User: What is the target, and where does this nanobody sit on it?

Target sequence: MKLISREDYTTFKDGGFRMDVISDTENAKILNCNIRAGAELPVHSHDIEGELCITILAGEGLFLGANGAELPARAGDMLISEIREPHGLRAVSDLRAIVVITPPI

Starting nanobody: QVQLVESGGGLVQPGGSLRLSCAASGSIASNNIRGWYRQAPGKQRELVAHIWTSGSSYYADSVKGRFTISRDNAKNTVYLQMNSLKPEDTAVYYCNEIPLDGDGNGWVADGDDISWGQGTQVTVSS

Predicted starting complex, target first:
Amino acid sequence: MKLISREDYTTFKDGGFRMDVISDTENAKILNCNIRAGAELPVHSHDIEGELCITILAGEGLFLGANGAELPARAGDMLISEIREPHGLRAVSDLRAIVVITPPI
Amino acid sequence: QVQLVESGGGLVQPGGSLRLSCAASGSIASNNIRGWYRQAPGKQRELVAHIWTSGSSYYADSVKGRFTISRDNAKNTVYLQMNSLKPEDTAVYYCNEIPLDGDGNGWVADGDDISWGQGTQVTVSS
């Protein structure tokens, strides 16, 4: 078993977003995503079968979806989506998130 | 940084066609998603279509069967062929690039804020 500390992925870029691979196995890919206030990962999808889970660790933002959909994204909130279903994330404050993708891409 | 320039918008009657172009220059990623989004007055920007470096594409349900996205990697240009246009297609159309890490359907690469073009107006009206 392997502990990943809440302190291990706390760095932000000056603007935009930072993506780090936490784990990449045959079963799943786990990413850390830190987004500066006002930055956005626009709505997009991937043309493969699979699911993703976005868990907010800190900060506030919006989960983005198809047809201009926006859902509150606060610390502790979780979005579960098919990978081919449109998804995105906008930071209102500096935002930290964990993304799990299975099967890995 | 990536610079994006949209063109091809205009006024067209319902049932008509337009072809949008998005030329990219600067630091374009070798693996990316190129996309078209639109924003009507008083509405939020929404995804219309996007295309992967591989040539795979996605379409919003509202445009499936009517719009076709394509890309010319040699010119760093993407196109949106819009057929059977309807009044609800009226919006400012924007393009972007989302850089990817990894091969194929990779994941979104870290970077600066995503670049958008200036927008091109499409108006469908009799």

Model: The target is a cupin type-2 domain-containing protein from Desulfovibrio vulgaris. Its site centres on the loop from P42 to I48 and neighbouring strands bearing F17, M19, V21 and L31. The nanobody meets the loop with its framework and CDRs, while CDR3 also reaches across the strands.

Numbering is sequential along each chain, with no antibody scheme applied. All structures and binding effects here are computed rather than measured.

User: What does W52H do in the binder's CDR2?

Model: W52H is predicted to be advantageous. Tryptophan rests against target S45 and H46. Histidine keeps the H46 contact and hydrogen-bonds to the S45 backbone, while binder L100 also reaches H46. A compact polar ring seems to suit this loop's available backbone. W52H becomes part of the parent sequence, the best design so far, on which each step builds.

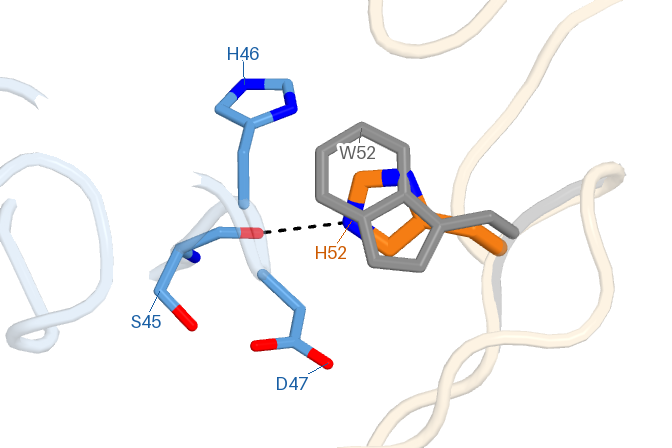
W52H beside target S45, H46 and D47, with the old side chain gray, the new one orange and target residues blue. Here and below, any dashes link polar atoms that lie close in one sampled model; the text follows the consensus of the predictions, so the two can differ.

User: And H52F at the same position?

Model: With H52F, the modelled interaction gets weaker. Phenylalanine still lies against target H46, but its ring cannot make the hydrogen bond to S45. Since histidine outperforms both tryptophan and phenylalanine, a well-placed polar atom probably matters more than aromatic surface. H52 stays.

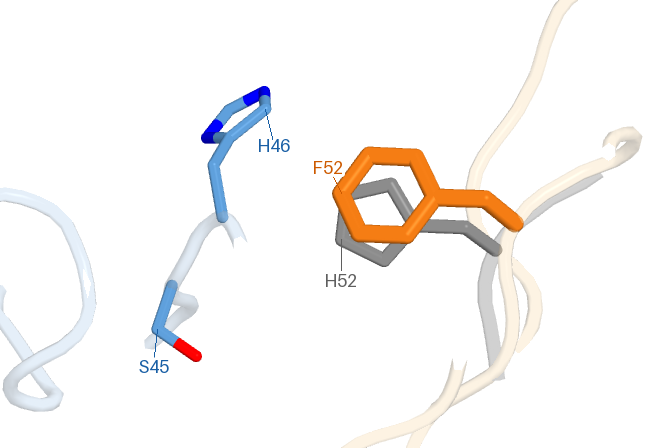
H52F with target S45 and H46.

User: How does I114P in CDR3 fare?

Model: I114P is predicted to be tolerated, with little overall change. Isoleucine touches target F17 and P42, whereas proline touches E40 and P42. Binder D112 gains a salt bridge to target K13, but binder N105 loses its backbone hydrogen bond to H46. These exchanges may offset each other, and the parent sequence keeps I114.

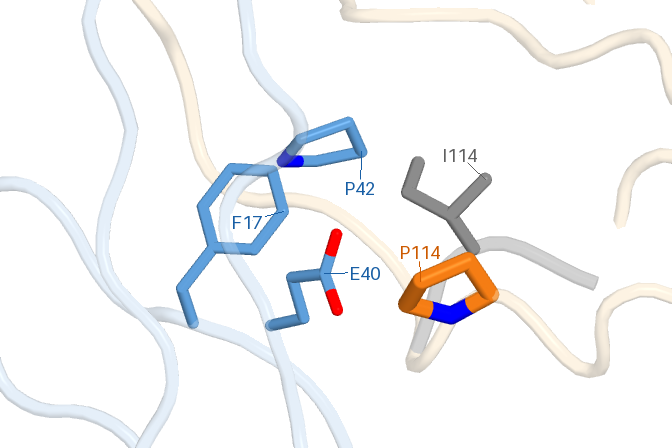
I114P with target F17, E40 and P42.

User: What about I98A, near the start of CDR3?

Model: I98A is predicted to be severely damaging. Isoleucine nestles against target P42 and H44, while alanine makes no lasting contact. Binder I33 also loses H44. A lone methyl group is probably too short to fill the space against those rings, so I98 is retained.

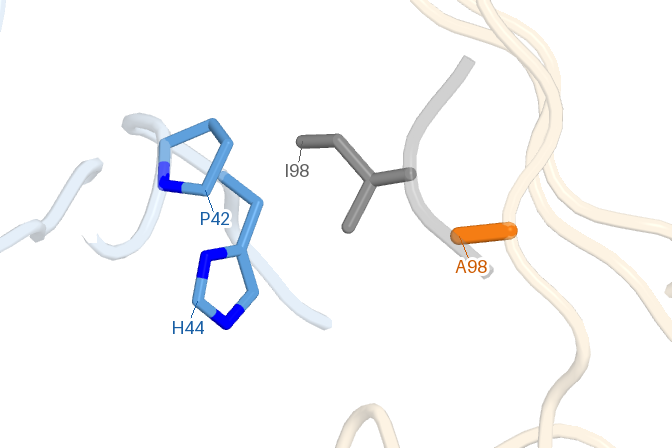
I98A with target P42 and H44.

User: What happens with I98T?

Model: The modelled interaction gets much weaker with I98T. The nanobody cannot be placed reliably, so there are no new contacts to interpret. Threonine branches like isoleucine but is shorter and polar. Taken with alanine, it suggests that target P42 and H44 need a substantial hydrophobic partner. The parent sequence is unchanged.

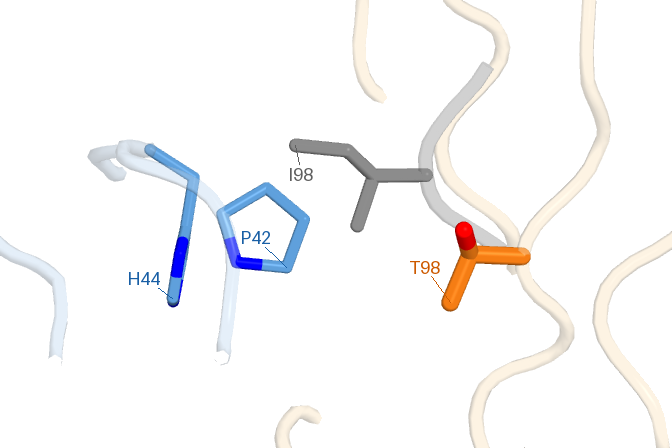
I98T with target P42 and H44.

User: Further along CDR3, what does A109G do?

Model: A109G is predicted to be damaging. Both residues only graze target F17 and M19, so direct contacts do not explain it. Binder W107 trades target K29 for M19, L41 and H44, and binder N105 loses its bond to H46. Glycine's flexibility may let the loop rearrange. A109 remains.

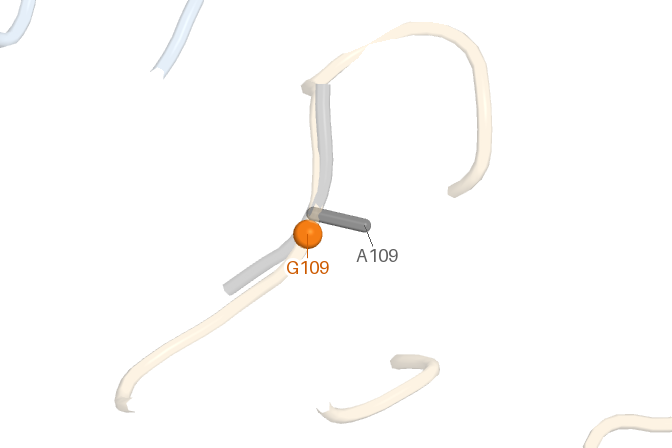
A109G, with no target residue near enough to be drawn.

User: And its neighbour, with D110I?

Model: D110I makes the modelled interaction weaker. Aspartate contacts target K13, R18 and M19 and hydrogen-bonds to the M19 backbone. Isoleucine merely brushes M19. Losing a hydrogen-bond acceptor and a negative charge near basic residues plausibly outweighs a new salt bridge between binder D101 and target K29. The substitution is dropped.

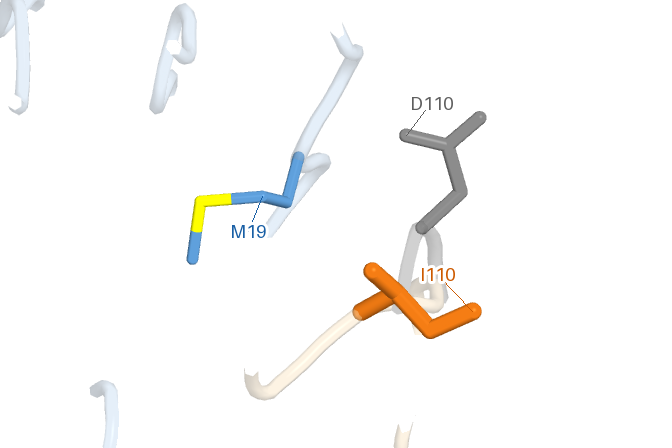
D110I near target M19, with the old binder laid onto the new pose.

User: What comes of I33R+S56A, in CDR1 and CDR2?

Model: I33R+S56A is predicted to be highly damaging. In the parent sequence, I33 leans on target H44 and S56 lightly touches D47. The variant has no trustworthy placement. A long, charged arginine may fit poorly beside H44, but this step cannot separate the substitutions. Neither is kept.

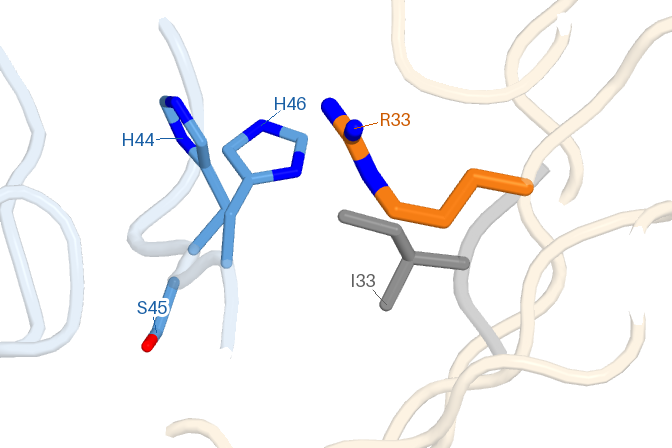
I33R with target H44, S45 and H46.

User: How about Y58E in CDR2?

Model: Y58E leaves the modelled interaction about the same. Tyrosine's contact with target P86 gives way to glutamate against D47, which brings like charges together. The contacts do not show why that costs so little, though solvent might screen the repulsion. With no clear gain, Y58 stays.

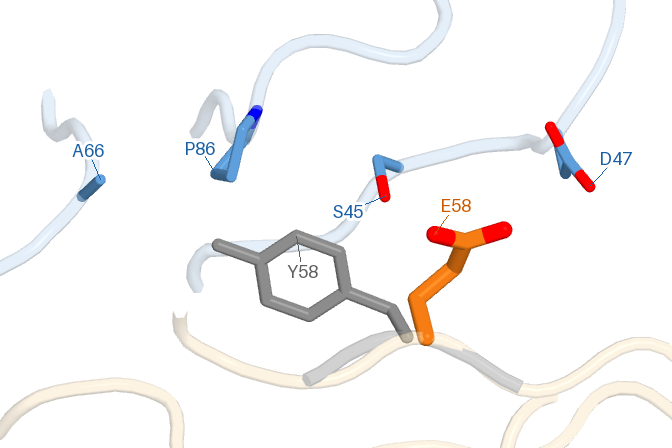
Y58E with target S45, D47, A66 and P86.

User: What does H50F+A109L do across CDR2 and CDR3?

Model: With H50F+A109L, the modelled interaction gets far weaker. F50 still meets target H44 and S45 but lacks histidine's hydrogen bond to the S45 backbone. L109 gains a backbone hydrogen bond with target M19 and touches V21, yet binder I98 loses P42. The losses along the target loop may dominate, although neither substitution can be blamed alone. Both are discarded.

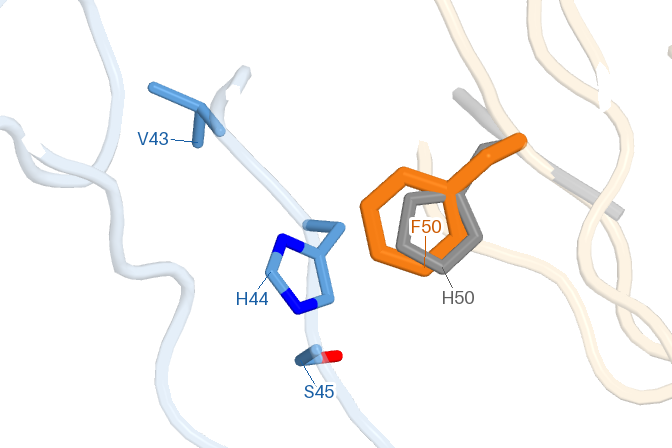
H50F with target V43, H44 and S45.

User: And D110T+D113G, both in CDR3?

Model: D110T+D113G is predicted to be damaging. T110 lies along target M19, D20 and V21, without aspartate's contacts to K13 and R18 or its bond to the M19 backbone. G113 only skims target F17, where D113 hydrogen-bonds to the G16 backbone. Removing either acidic side chain could contribute, and the parent sequence retains both.

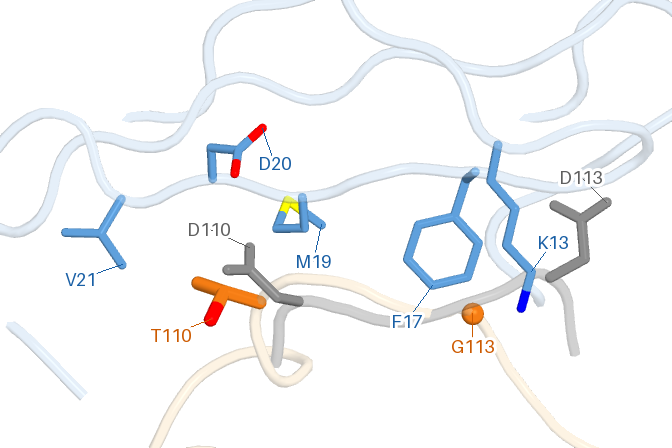
D110T+D113G with target K13, F17, M19, D20 and V21, the old binder overlaid on the new pose.

User: What is the effect of G106F+G111Y in the same loop?

Model: G106F+G111Y is predicted to be very damaging. G106 has only glancing contact with target H46 and I105, while F106 presses on H44 and I101. Y111 keeps glycine's backbone hydrogen bond with target F17 and adds packing against G16 and F17. However, the nanobody shifts, with I98 losing target P42 and W107 losing K29. The added bulk may displace existing contacts, but which ring is responsible is unresolved. Neither carries forward.

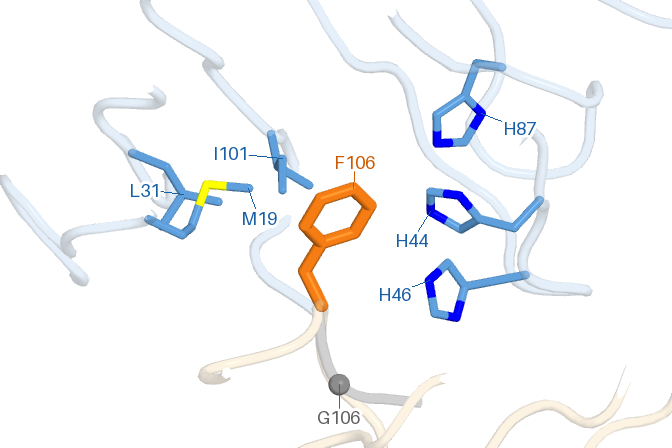
G106F with target M19, L31, H44, H46, H87 and I101.

User: What about G111V alone?

Model: G111V is predicted to be tolerated. Valine preserves the backbone bond to target F17 and adds side-chain contact there. Binder D112 gains a salt bridge to target K13 and a backbone bond with G16, while binder D113 loses its own bond to G16. There appears to be room for a side chain, but with no net benefit, valine is not adopted.

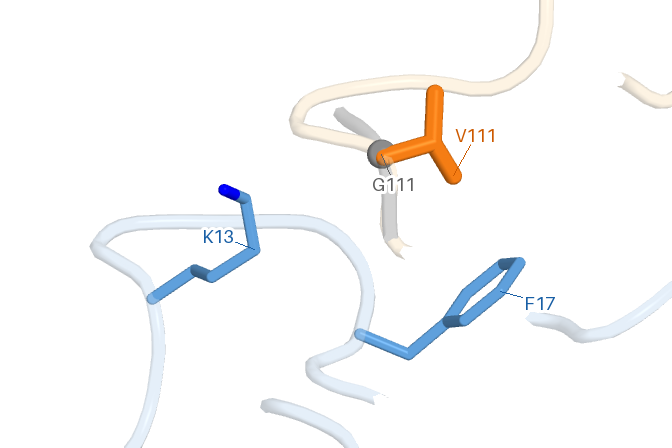
G111V with target K13 and F17.

User: And G111L?

Model: The modelled interaction gets much weaker with G111L. Leucine touches target F17, A39, E40 and L41, but the backbone bond to F17 disappears, and binder I98 loses P42 and H44. Accommodating leucine seems to pull CDR3 out of alignment, so broader local contact can come at the expense of the overall fit. The parent sequence stands.

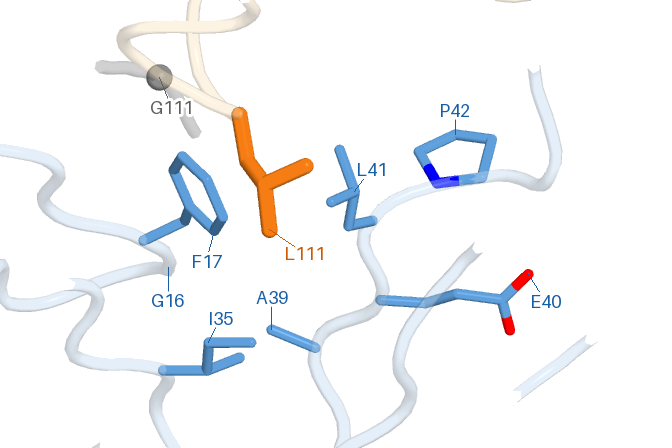
G111L with target G16, F17, I35, A39, E40, L41 and P42.

User: How does G111R+D113E fare?

Model: G111R+D113E is predicted to be advantageous. R111 holds the backbone bond with target F17 and also lies against that residue, as arginine's long, flexible side chain can do with aromatic rings. E113 touches target G15 in place of aspartate's bond to G16. Binder I98, V108 and W116 gain target L41, M19 and E40 respectively, although binder I114 loses P42. CDR3 may be better seated overall. The credit belongs to the pair, and both enter the parent sequence.

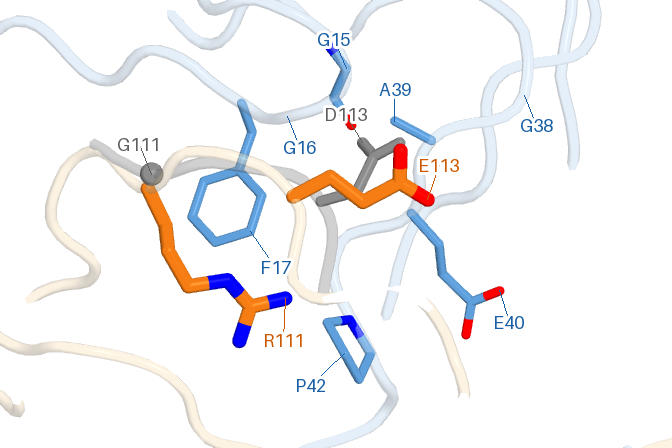
G111R+D113E with target G15, G16, F17, G38, A39, E40 and P42.

User: From there, what does E113N do?

Model: E113N is predicted to be strongly damaging. Glutamate's contact with target G15 goes, and asparagine finds no steady partner. In the binder framework, Y37 loses its packing against target V43, and Q44 loses G68 and E70. Charge or reach may help position CDR3, but the local contact hardly explains so large an effect. E113 is kept.

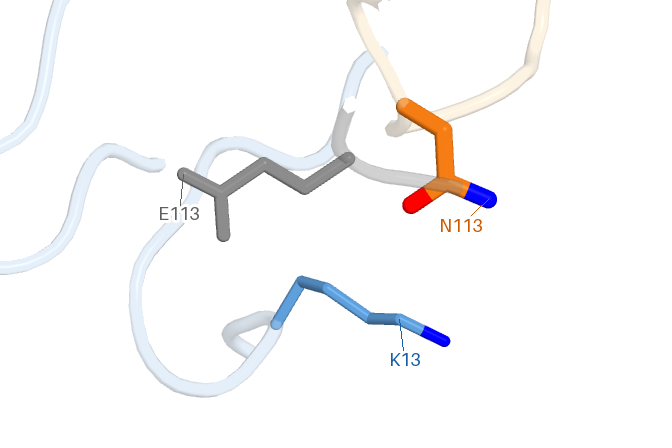
E113N near target K13, with the old binder superimposed on the new pose.

User: Which design comes out best overall?

Model: It is W52H+G111R+D113E, whose modelled interaction is much stronger than the starting nanobody's and whose interface is confidently predicted.

Its sequence is: QVQLVESGGGLVQPGGSLRLSCAASGSIASNNIRGWYRQAPGKQRELVAHIHTSGSSYYADSVKGRFTISRDNAKNTVYLQMNSLKPEDTAVYYCNEIPLDGDGNGWVADRDEISWGQGTQVTVSS

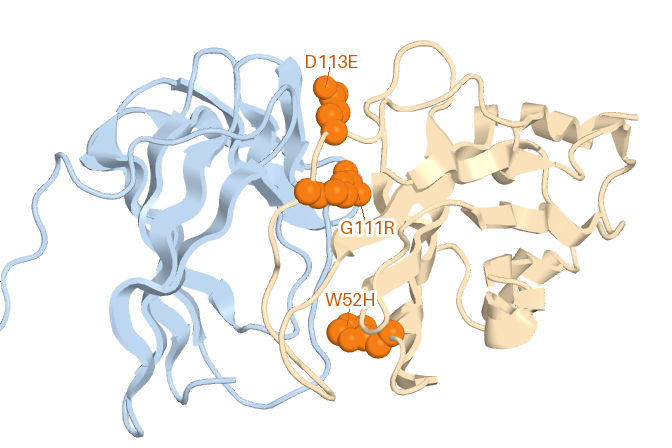
The whole final complex, with the target pale blue, the binder pale orange and the side chains of W52H+G111R+D113E as orange spheres.

User: So what does this target want from a binder?

Model: The predictions favor hydrophobic packing against target P42 and H44, most clearly from isoleucine at binder position 98, with polar groups meeting the target's backbone. They favor histidine at 52 for target S45 and aspartate at 110 for M19. At 111, they favor a residue that preserves the backbone bond to target F17, and the best combination tried is arginine there with glutamate at 113. Binder Y37, W107 and V108 also form much of the modelled interface, though no step tests them. Positions 58 and 114 each tolerate the one substitution tried.

The predictions disfavor small or polar residues at 98, phenylalanine at 52, glycine at 109, isoleucine at 110, leucine at 111 and asparagine at 113. Changing I33, H50 or G106 also looks risky, but that evidence comes only from paired substitutions. Added bulk fares poorly in these models when it comes with I98 lifting away from target P42.